The target was a Transport-associated OB type 2 domain-containing protein.

Target sequence: MFLPGERRGDELRTLLGAGTARAGDSGDGPVDVLLRPDDVTLAADGDTNAAVEWSRYEGGTRLYAARLDDGPLLKVRTNHETHLAPGERVSARITAGHPLAAFPRESA

Starting antibody Fv, with each chain numbered sequentially: VH: EVQLVESGGGLVQPGGSLRLSCAASGFTDIFYRDTWVRQAPGKGLEWVSYINELYGRIYYADSVKGRFTISRDNSKNTLYLQMNSLRAEDTAVYYCARFDYGFGTITESVWGQGTLVTVSS VL: DIQMTQSPSSLSASVGDRVTITCQASQDSRSRLNWYQQKPGKAPKLLIYDNYKRETGVPSRFSGSGSGTDFTFTISSLQPEDIATYYCQQFFRPILTFGQGTKVEIK

The predicted pose of the binder on its target:
């Protein structure tokens, strides 16, 4: 999925925190950041920014759908031992260990 | 150098209308909730409305829903509050504020000096 | 309806005293809590965010703690410039809610 962000050098700023920009995708300024379910982590405690809407088991992992308070529905993949209930407040953060694709955002 | 300046307050009769403006300058970040907060004389802070800059989502407090309209002119970097069907309980100092997005919480806020709205016969 | 109740509504203390203010939410927002200071005639200023983190430039005598529905704001050694009204605030999706305020005065 794509999430709005701002690029400053190699840094991406998003509603899910900071990430590292992949070289060559854009210059500085407004970007759309490509996020995969494995690029984001959910935690049940801490500084929350989303709520769980649903989840499903997917063969050794669990896929969660979490609604950002001021944003879209995120899909986040976790291990099968994580149990978050519908309606539960969660923190969603970028935890990717790799640079993220970020493309110039068209004017709104 | 970040500044917010409210204008448009004044005295108005019950049932009347007023439009508040909030001019912003010195901002370089785009991750804000543009917000109105009011404070009745001698009372506490009450959230009125905000608009999310990135997604354009608009929310109102129940006490003003249907009577107040928040809007933003990005070309002028100005936030507006159109207040219709004003009541005595709307009498307050109205602050505009930009609340920075920190990871699901407000980690920085900038406030204007406020503009007084008095609703009285 | 979602409410945040601060206690006490006002207090008087001497310079150097430890001041404690509580904030209780009517339900658990699963969100972090902020504390604001408002001096007479001025706009509010953020002091504490994320339950316990001090904003840049905020003296170390100010602290916050708590979780769930019960939160505490502490001034470890009250100073004359700390005369103000203090507000707790949370984000209860999608609304912002402030506590009713606590007025702090010097004896």
């Amino acid at each position: 999925m794509f999430l709005p962000g701002e690029r400053r050098g190699d840094e991406l700023r998003t509603l899910l925190g900071a990430g590292t920009a992949r070289a060559g995708d854009s210059g500085d300024g407004p970007v759309d950041v490509l996020l995969r379910p494995d690029d984001v982590t959910l935690a049940a405690d801490g500084d929350t920014n989303a709520a769980v809407e649903w989840s499903r088991y997917e063969g050794g992992t669990r896929l969660y759908a979490a609604r950002l308070d001021d944003g879209p529905l995120l899909k986040v993949r976790t291990n099968h031992e994580t149990h978050l209930a519908p309606g539960e407040r969660v923190s969603a953060r970028i935890t990717a260990g790799h640079p993220l694709a970020a493309f110039p955002r068209e004017s709104a | 150098e970040v500044q917010l300046v409210e204008s448009g307050g004044g005295l108005v009769q019950p049932g009347g209308s007023l439009r508040l403006s909030c001019a912003a300058s010195g901002f370089t970040d785009i991750f804000y909730r543009d917000t109105w907060v009011r404070q009745a004389p001698g009372k506490g802070l009450e959230w009125v409305s905000y608009i999310n800059e990135l997604y354009g989502r608009i929310y109102y407090a129940d006490s003003v829903k249907g009577r107040f309209t928040i809007s933003r002119d990005n070309s002028k970097n100005t936030l507006y509050l159109q207040m219709n069907s004003l009541r005595a309980e709307d009498t307050a100092v109205y602050y505009c504020a930009r609340f920075d997005y920190g990871f699901g919480t407000i980690t920085e806020s900038v406030w204007g000096q406020g503009t007084l709205v008095t609703v009285s016969s | 309806d979602i409410q945040m109740t601060q206690s006490p509504s006002s207090l008087s203390a001497s310079v150097g005293d430890r001041v404690t203010i509580t904030c209780q939410a009517s339900q658990d927002s699963r969100s972090r809590l902020n504390w604001y200071q408002q001096k007479p005639g001025k706009a509010p200023k953020l002091l504490i965010y994320d339950n316990y983190k001090r904003e840049t430039g905020v003296p170390s005598r100010f602290s916050g703690s708590g979780s769930g529905t019960d939160f505490t704001f502490t001034i470890s050694s009250l100073q004359p410039e700390d005369i103000a009204t203090y507000y707790c605030q949370q984000f209860f999706r999608p609304i912002l809610t402030f506590g009713q305020g606590t007025k702090v005065e010097i004896k």

All structures were predicted, and every effect on binding was computed from their interfaces rather than measured.

## Mutant 1: heavy 31

Heavy p.Phe31Asn replaced an aromatic ring in CDR-H1 with a small amide. The reference, meaning the best design so far, was the starting Fv, which the model could not place reliably, so Phe31 had no known partners. Predicted affinity fell. The mutant's placement was also uncertain, leaving no contacts to explain the drop.

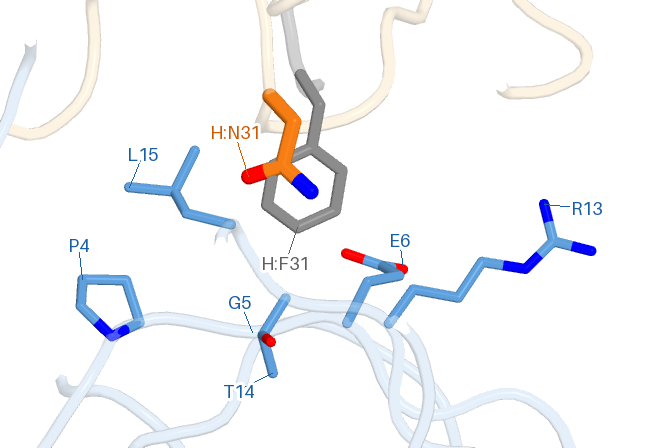
Heavy p.Phe31Asn with target Pro4 to Glu6 and Arg13 to Leu15, showing the old side chain in gray, the new in orange and the target in blue. Only one of the repeated predictions is pictured each time, with dashes for its possible hydrogen bonds; the description keeps to bonds found in a majority of the models.

## Mutant 2: light 30

Light p.Arg30Glu reversed a charge in CDR-L1, where the arginine's contacts were likewise unknown. The mutant scored below the reference. It too lacked a dependable docking position, so a preference for positive charge here was only a guess.

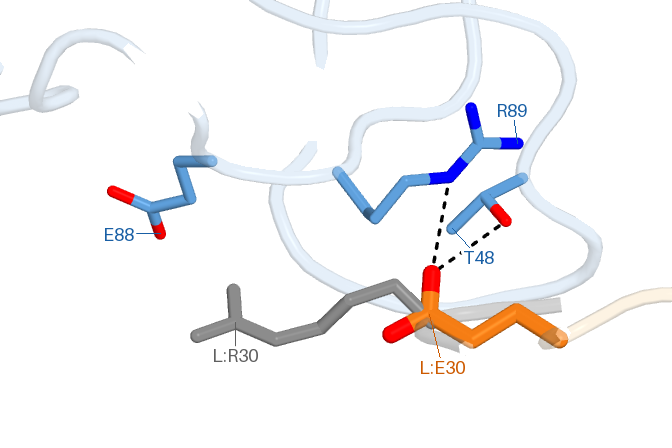
Light p.Arg30Glu with target Thr48, Glu88 and Arg89.

## Mutant 3: heavy 57

Heavy p.Arg57Asp put a short acid in place of a CDR-H2 arginine with no assignable partners. The modelled interaction got weaker. The complex remained too uncertain to show why, and the starting Fv stayed the reference.

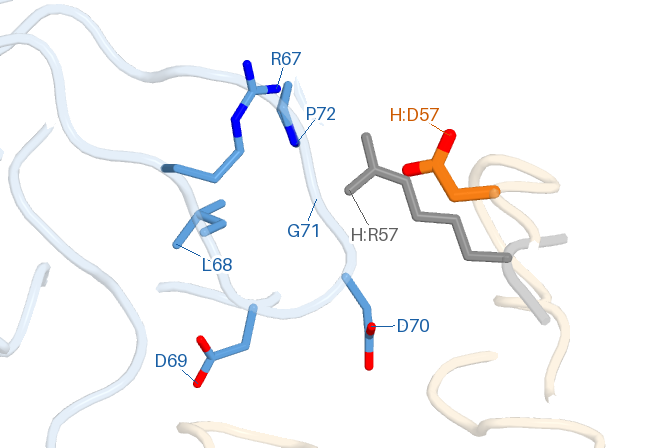
Heavy p.Arg57Asp with target Arg67 to Pro72.

## Mutant 4: light 93

Light p.Arg93Ser exchanged a long, charged CDR-L3 side chain, its contacts unresolved, for a small hydroxyl-bearing one. Predicted binding was improved, and the mutant became the reference. The Fv now docked in a defined way, with Ser93 resting against target Asp69 and hydrogen bonding to it. Arginine could have complemented that acid's charge, so its bulk may have been the obstacle.

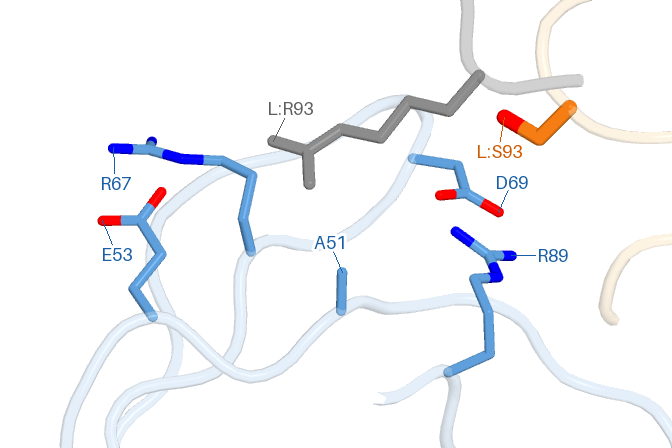
Light p.Arg93Ser with target Arg67, Asp69 and Arg89.

## Mutant 5: heavy 59

Heavy p.Tyr59Asn shortened a CDR-H2 residue that hydrogen bonded to the backbone of target Asp69. Predicted binding was essentially unchanged, and the reference was kept. Asn59 made no lasting contact, and heavy Tyr50 lost its hydrogen bond to target Asp70, while heavy Phe31 reached target Thr14. The two bonds were apparently dispensable, or the new contact offset them.

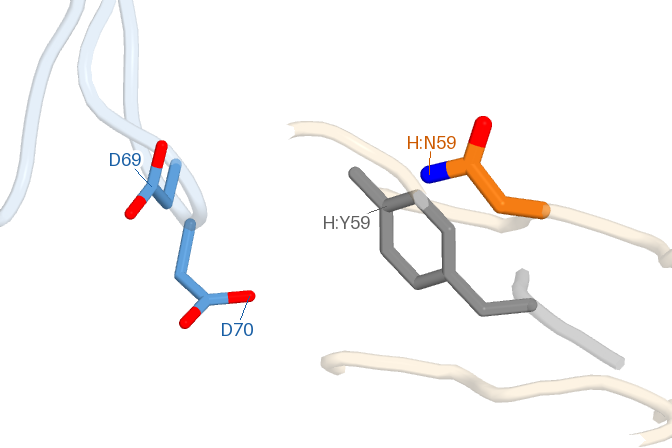
Heavy p.Tyr59Asn with target Asp69 and Asp70.

## Mutant 6: heavy 54 and 55

Heavy p.Leu54Ala/p.Tyr55Val shrank two neighbors in CDR-H2. Leu54 lay against target Pro4, and Tyr55 against Pro4, Leu15, Asp70, Gly71 and Pro72. Predicted affinity fell sharply, and the model no longer settled on a binding position. The tyrosine had bridged a target strand and two loops, a span valine could hardly cover, although the cost of each edit could not be separated.

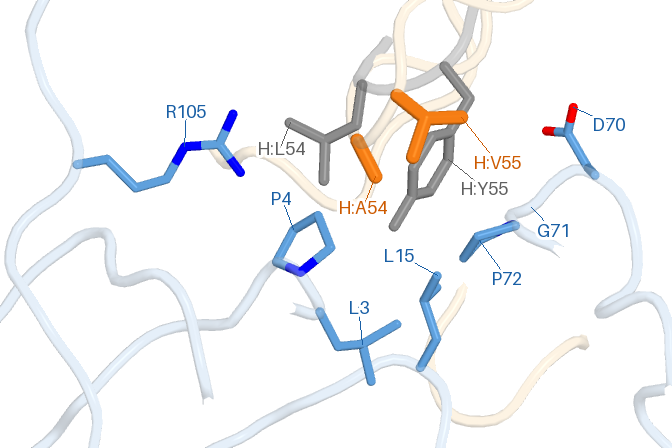
Heavy p.Leu54Ala/p.Tyr55Val with target Pro4, Leu15 and Asp70 to Pro72.

## Mutant 7: heavy 50

Heavy p.Tyr50Leu removed a CDR-H2 phenol that both leaned on target Asp70 and hydrogen bonded to it. By the model, the mutant was less likely to bind, and its placement became unreliable. Leucine offered neither a hydroxyl nor a flat ring. Since mutant 5 had tolerated losing the hydrogen bond, the ring's fit probably mattered too.

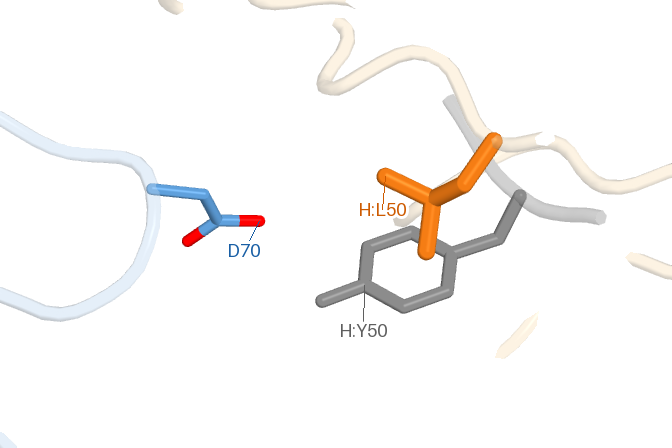
Heavy p.Tyr50Leu with target Asp70.

## Mutant 8: heavy 31

Heavy p.Phe31Thr put a short, branched, polar residue where the CDR-H1 ring now lay along target Pro4, Gly5 and Glu6. The mutant scored far below the reference, and no trustworthy arrangement of the complex remained. Together with the asparagine of mutant 1, this suggested that the position needed more nonpolar bulk than a small polar residue could supply.

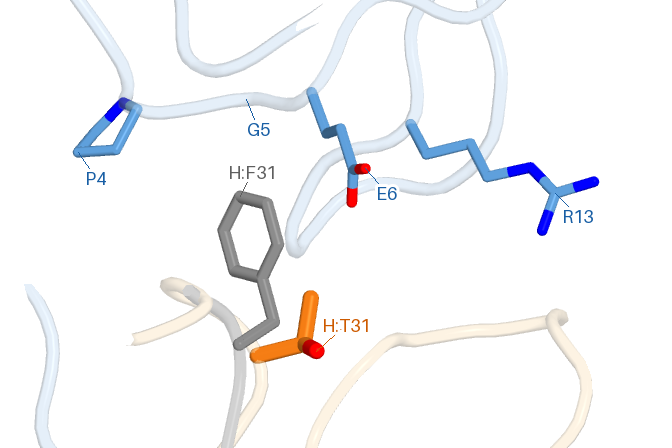
Heavy p.Phe31Thr with target Pro4, Gly5, Glu6 and Arg13.

## Mutant 9: light 91

Light p.Phe91Arg introduced a positive charge at a CDR-L3 position that had no consistent contact with the target. Predicted affinity rose, and the edit was carried forward. Arg91 found no stable partner either, so direct contacts did not explain the gain. Elsewhere, heavy Phe31 met target Thr14, heavy Arg57 hydrogen bonded to the backbone of target Leu68, and light Phe92 met target Thr48, while light Ser93 lost its bond to Asp69. Longer-range attraction to the target's acidic loops may have helped.

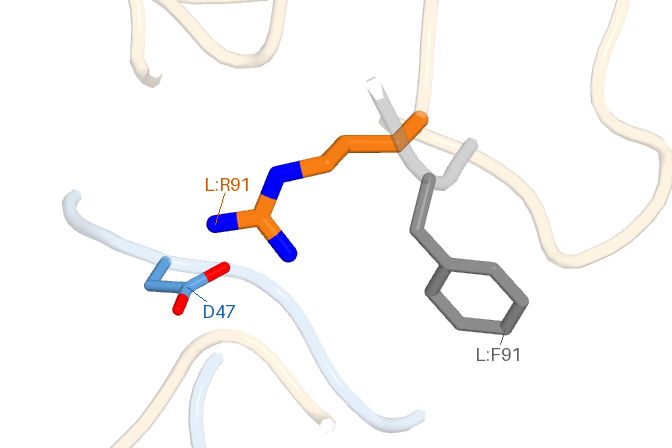
Light p.Phe91Arg with target Asp47.

## Mutant 10: light 30 and 93

Light p.Arg30Lys/p.Ser93Gly kept the charge in CDR-L1 and removed a side chain from CDR-L3. Arg30 hydrogen bonded to the backbone of target Ala44, while Ser93 no longer held any contact. The modelled interaction got stronger, making this the new reference.

Lys30 kept the Ala44 bond, nestled against target Asp45 and Thr48, and hydrogen bonded to Thr48 through its own backbone. Gly93 only grazed target Asp69 and Arg89. Heavy Thr105 and the backbone of light Arg32 gained hydrogen bonds to target Asp47, and heavy Gly102 paired with the backbone of target Thr14. A few contacts were lost, including light Phe92's with Thr48, but a closer fit to the Asp47 loop plausibly outweighed them. Neither edit could be credited alone.

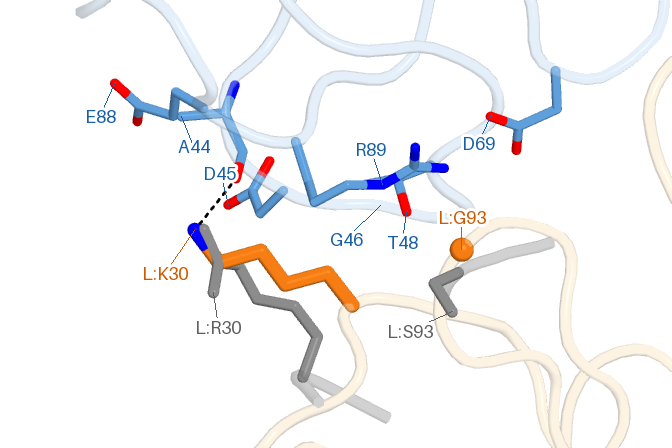
Light p.Arg30Lys/p.Ser93Gly with target Ala44, Asp45, Thr48, Asp69 and Arg89.

## Mutant 11: heavy 29

Heavy p.Asp29Asn neutralized a CDR-H1 acid that formed a salt bridge with target Arg13 but also sat near the like-charged Glu6. The mutant scored level with the reference and was not adopted. Asn29 merely brushed both residues. Losing an attraction and a repulsion together probably left the balance where it had been.

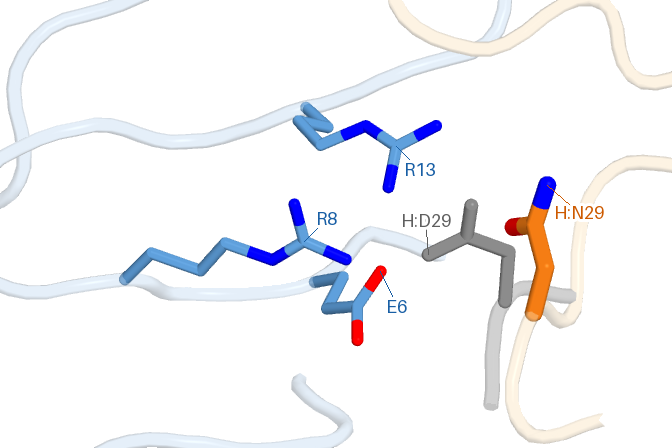
Heavy p.Asp29Asn with target Glu6, Arg8 and Arg13.

## Mutant 12: heavy 28 and light 30

Heavy p.Thr28Arg/light p.Lys30Ile altered both CDR1 loops. Thr28 skimmed target Glu6 and Arg8, whereas Lys30 engaged Ala44, Asp45 and Thr48. Predicted binding was reduced. Arg28 found no regular partner, and Ile30 kept the Asp45 contact but traded the Ala44 and Thr48 bonds for a backbone bond with Asp47. Heavy Gly102 and Phe103 also lost contacts. Lysine's charged tip may have suited this acidic loop better, though the heavy edit could have contributed.

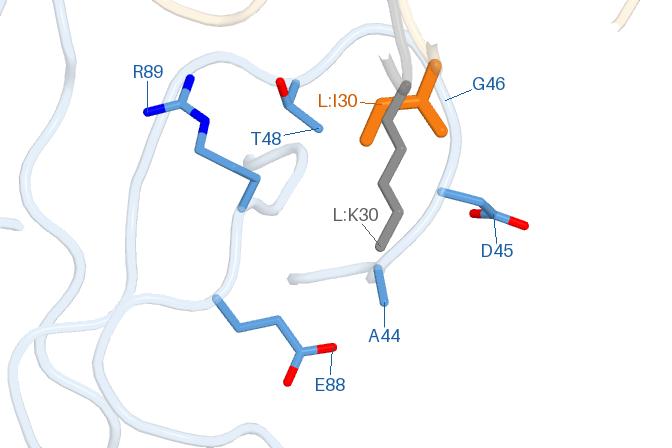
Light p.Lys30Ile with target Ala44, Asp45, Gly46 and Thr48.

## Mutant 13: heavy 57 and 102

Heavy p.Arg57Leu/p.Gly102Asn changed CDR-H2 and CDR-H3. Arg57 lay on target Asp70 and hydrogen bonded to the Gly71 backbone, but stood close to the positive Arg67. Gly102 shared a backbone hydrogen bond with target Thr14. Predicted affinity held about steady, so the reference remained.

Leu57 covered Asp70 and Gly71, Asn102 made only glancing contact with target Arg13, and heavy Phe103 moved from target Glu11, Arg13 and Ala18 to Leu16 and Arg93. Relief of repulsion may have offset the lost bonds. The aspartate of mutant 3, by contrast, would have brought negative charge toward Asp70.

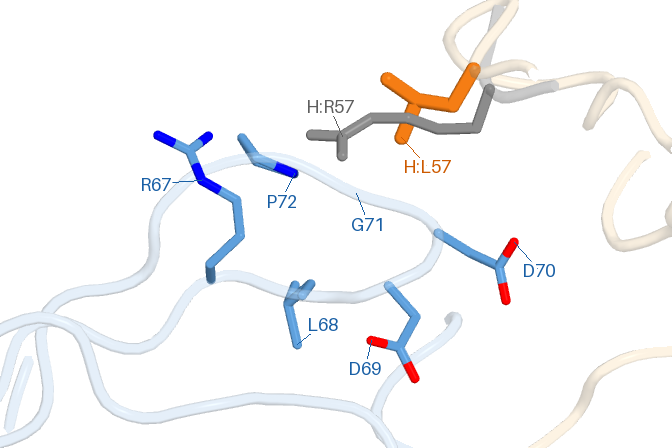
Heavy p.Arg57Leu with target Arg67 to Pro72.

## Mutant 14: heavy 33 and 102

Heavy p.Arg33Ala/p.Gly102Glu removed a CDR-H1 salt bridge to target Asp70 and placed an acid where glycine bonded to the Thr14 backbone. The modelled interaction weakened. Neither new residue engaged the target. Heavy Asn52 also left Asp70, and heavy Asp100 lost its salt bridge to target Arg13, although light Arg32 gained one with Asp47. Poorer coverage of Asp70 was a plausible cause, but the glutamate could not be excluded.

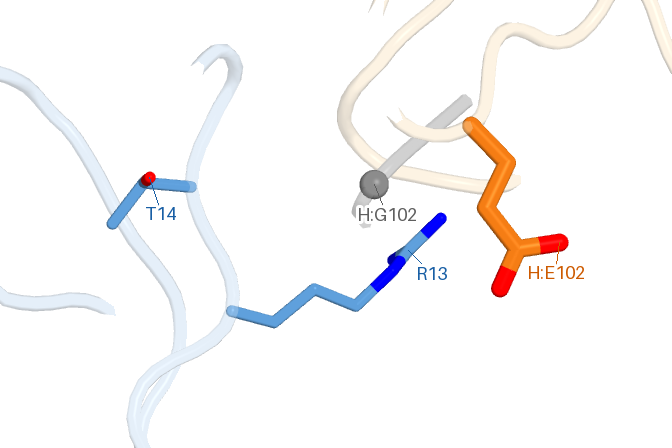
Heavy p.Gly102Glu with target Arg13 and Thr14.

## Mutant 15: heavy 54 and light 93

Heavy p.Leu54Glu/light p.Gly93Leu added charge to CDR-H2 and bulk to CDR-L3. Leu54 rested on target Pro4, and Gly93 lay just within reach of Asp69 and Arg89. By the model, this mutant was far less likely to bind.

Glu54 formed a salt bridge with target Arg105, Leu93 pressed against Asp69, and heavy Ile30 gained contacts. However, heavy Tyr59, Tyr101 and Thr105 lost their holds on the Asp69 backbone, Leu15 and Asp47, respectively. The Fv seemed to have shifted, perhaps through charge beside Pro4, crowding at Asp69, or both.

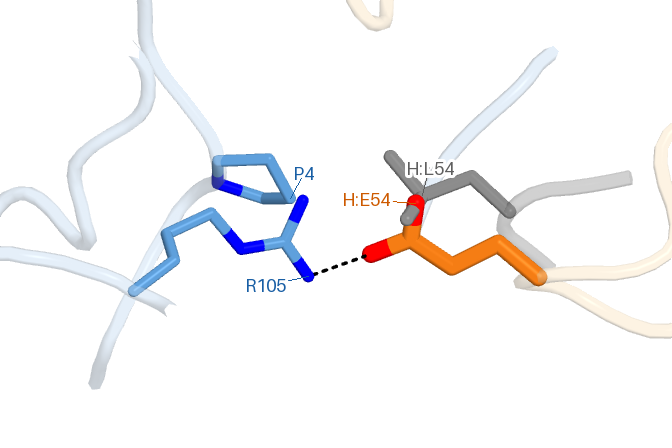
Heavy p.Leu54Glu with target Pro4 and Arg105, the old binder overlaid on the new pose.

## Mutant 16: heavy 102

Heavy p.Gly102Asn was tested alone, at the CDR-H3 glycine bonded to the target Thr14 backbone. Predicted binding was effectively unchanged, and glycine was retained. Asn102 had no persistent partner, heavy Asp100 lost its salt bridge, and heavy Phe103 again moved to target Leu16 and Arg93. The loop apparently had two comparable arrangements, which implied that p.Arg57Leu in mutant 13 had also been roughly neutral.

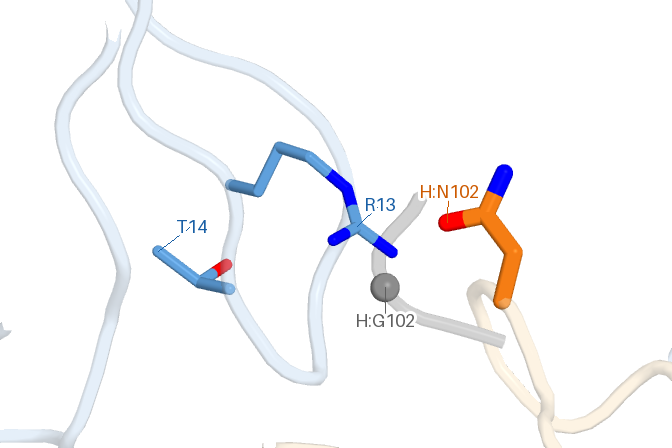
Heavy p.Gly102Asn with target Arg13 and Thr14.

## Mutant 17: heavy 29 and 31

Heavy p.Asp29Ser/p.Phe31Leu made two CDR-H1 residues smaller. Asp29 sat between target Glu6 and Arg13, and Phe31 now contacted Gly5, Arg13, Thr14 and Leu15. The mutant scored above the reference and replaced it.

Ser29 lightly touched Glu6, Arg8 and Arg13, while Leu31 lay against Arg13 alone. Heavy Ile30 gained target Glu6 and Pro30, and heavy Tyr55 gained Leu3, although heavy Tyr101 left Asp70 and light Lys30 lost its Ala44 bond. Unlike asparagine or threonine, leucine preserved nonpolar bulk, and it may have let its neighbors settle closer. The two edits' contributions remained unresolved.

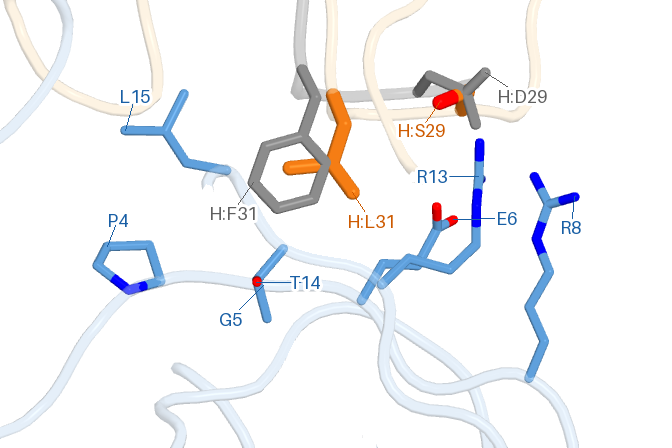
Heavy p.Asp29Ser/p.Phe31Leu with target Gly5, Glu6, Arg8 and Arg13 to Leu15.

## What the predictions favored

Mutant 17 was the best design, carrying heavy p.Asp29Ser/p.Phe31Leu and light p.Arg30Lys/p.Phe91Arg/p.Arg93Gly. Its interface was confidently modelled, and its predicted binding was far above that of the starting Fv.

Final sequence: VH: EVQLVESGGGLVQPGGSLRLSCAASGFTSILYRDTWVRQAPGKGLEWVSYINELYGRIYYADSVKGRFTISRDNSKNTLYLQMNSLRAEDTAVYYCARFDYGFGTITESVWGQGTLVTVSS VL: DIQMTQSPSSLSASVGDRVTITCQASQDSKSRLNWYQQKPGKAPKLLIYDNYKRETGVPSRFSGSGSGTDFTFTISSLQPEDIATYYCQQRFGPILTFGQGTKVEIK

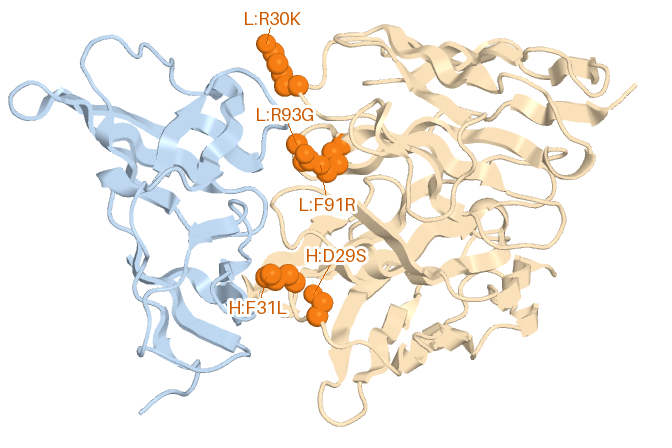
The final complex, with the target in pale blue, the binder in pale orange and side chains differing from the start as orange spheres.

The predictions favored surrounding target Asp70 with positive charge and hydrogen-bond donors, supplied by heavy Arg33, Tyr50 and Asn52. Around target Pro4, Leu15 and the Arg13 side chain, they favored substantial nonpolar or aromatic residues: heavy Leu54, Tyr55 and Tyr101, and leucine or phenylalanine at heavy 31. The Asp47 and Thr48 loop suited donors and basic residues, including heavy Thr105, light Lys30 and light Arg91, which in the final model formed a salt bridge with Asp47. Light 93, beside Asp69, did best when small, whereas heavy 29, 57, 59 and 102 tolerated some change.

The predictions argued against small polar residues at heavy 31, leucine at heavy 50, and acids at heavy 57 or light 30. On the less certain evidence of paired edits, they also disfavored shrinking heavy 54 and 55, charging heavy 54, removing heavy Arg33 or enlarging light 93.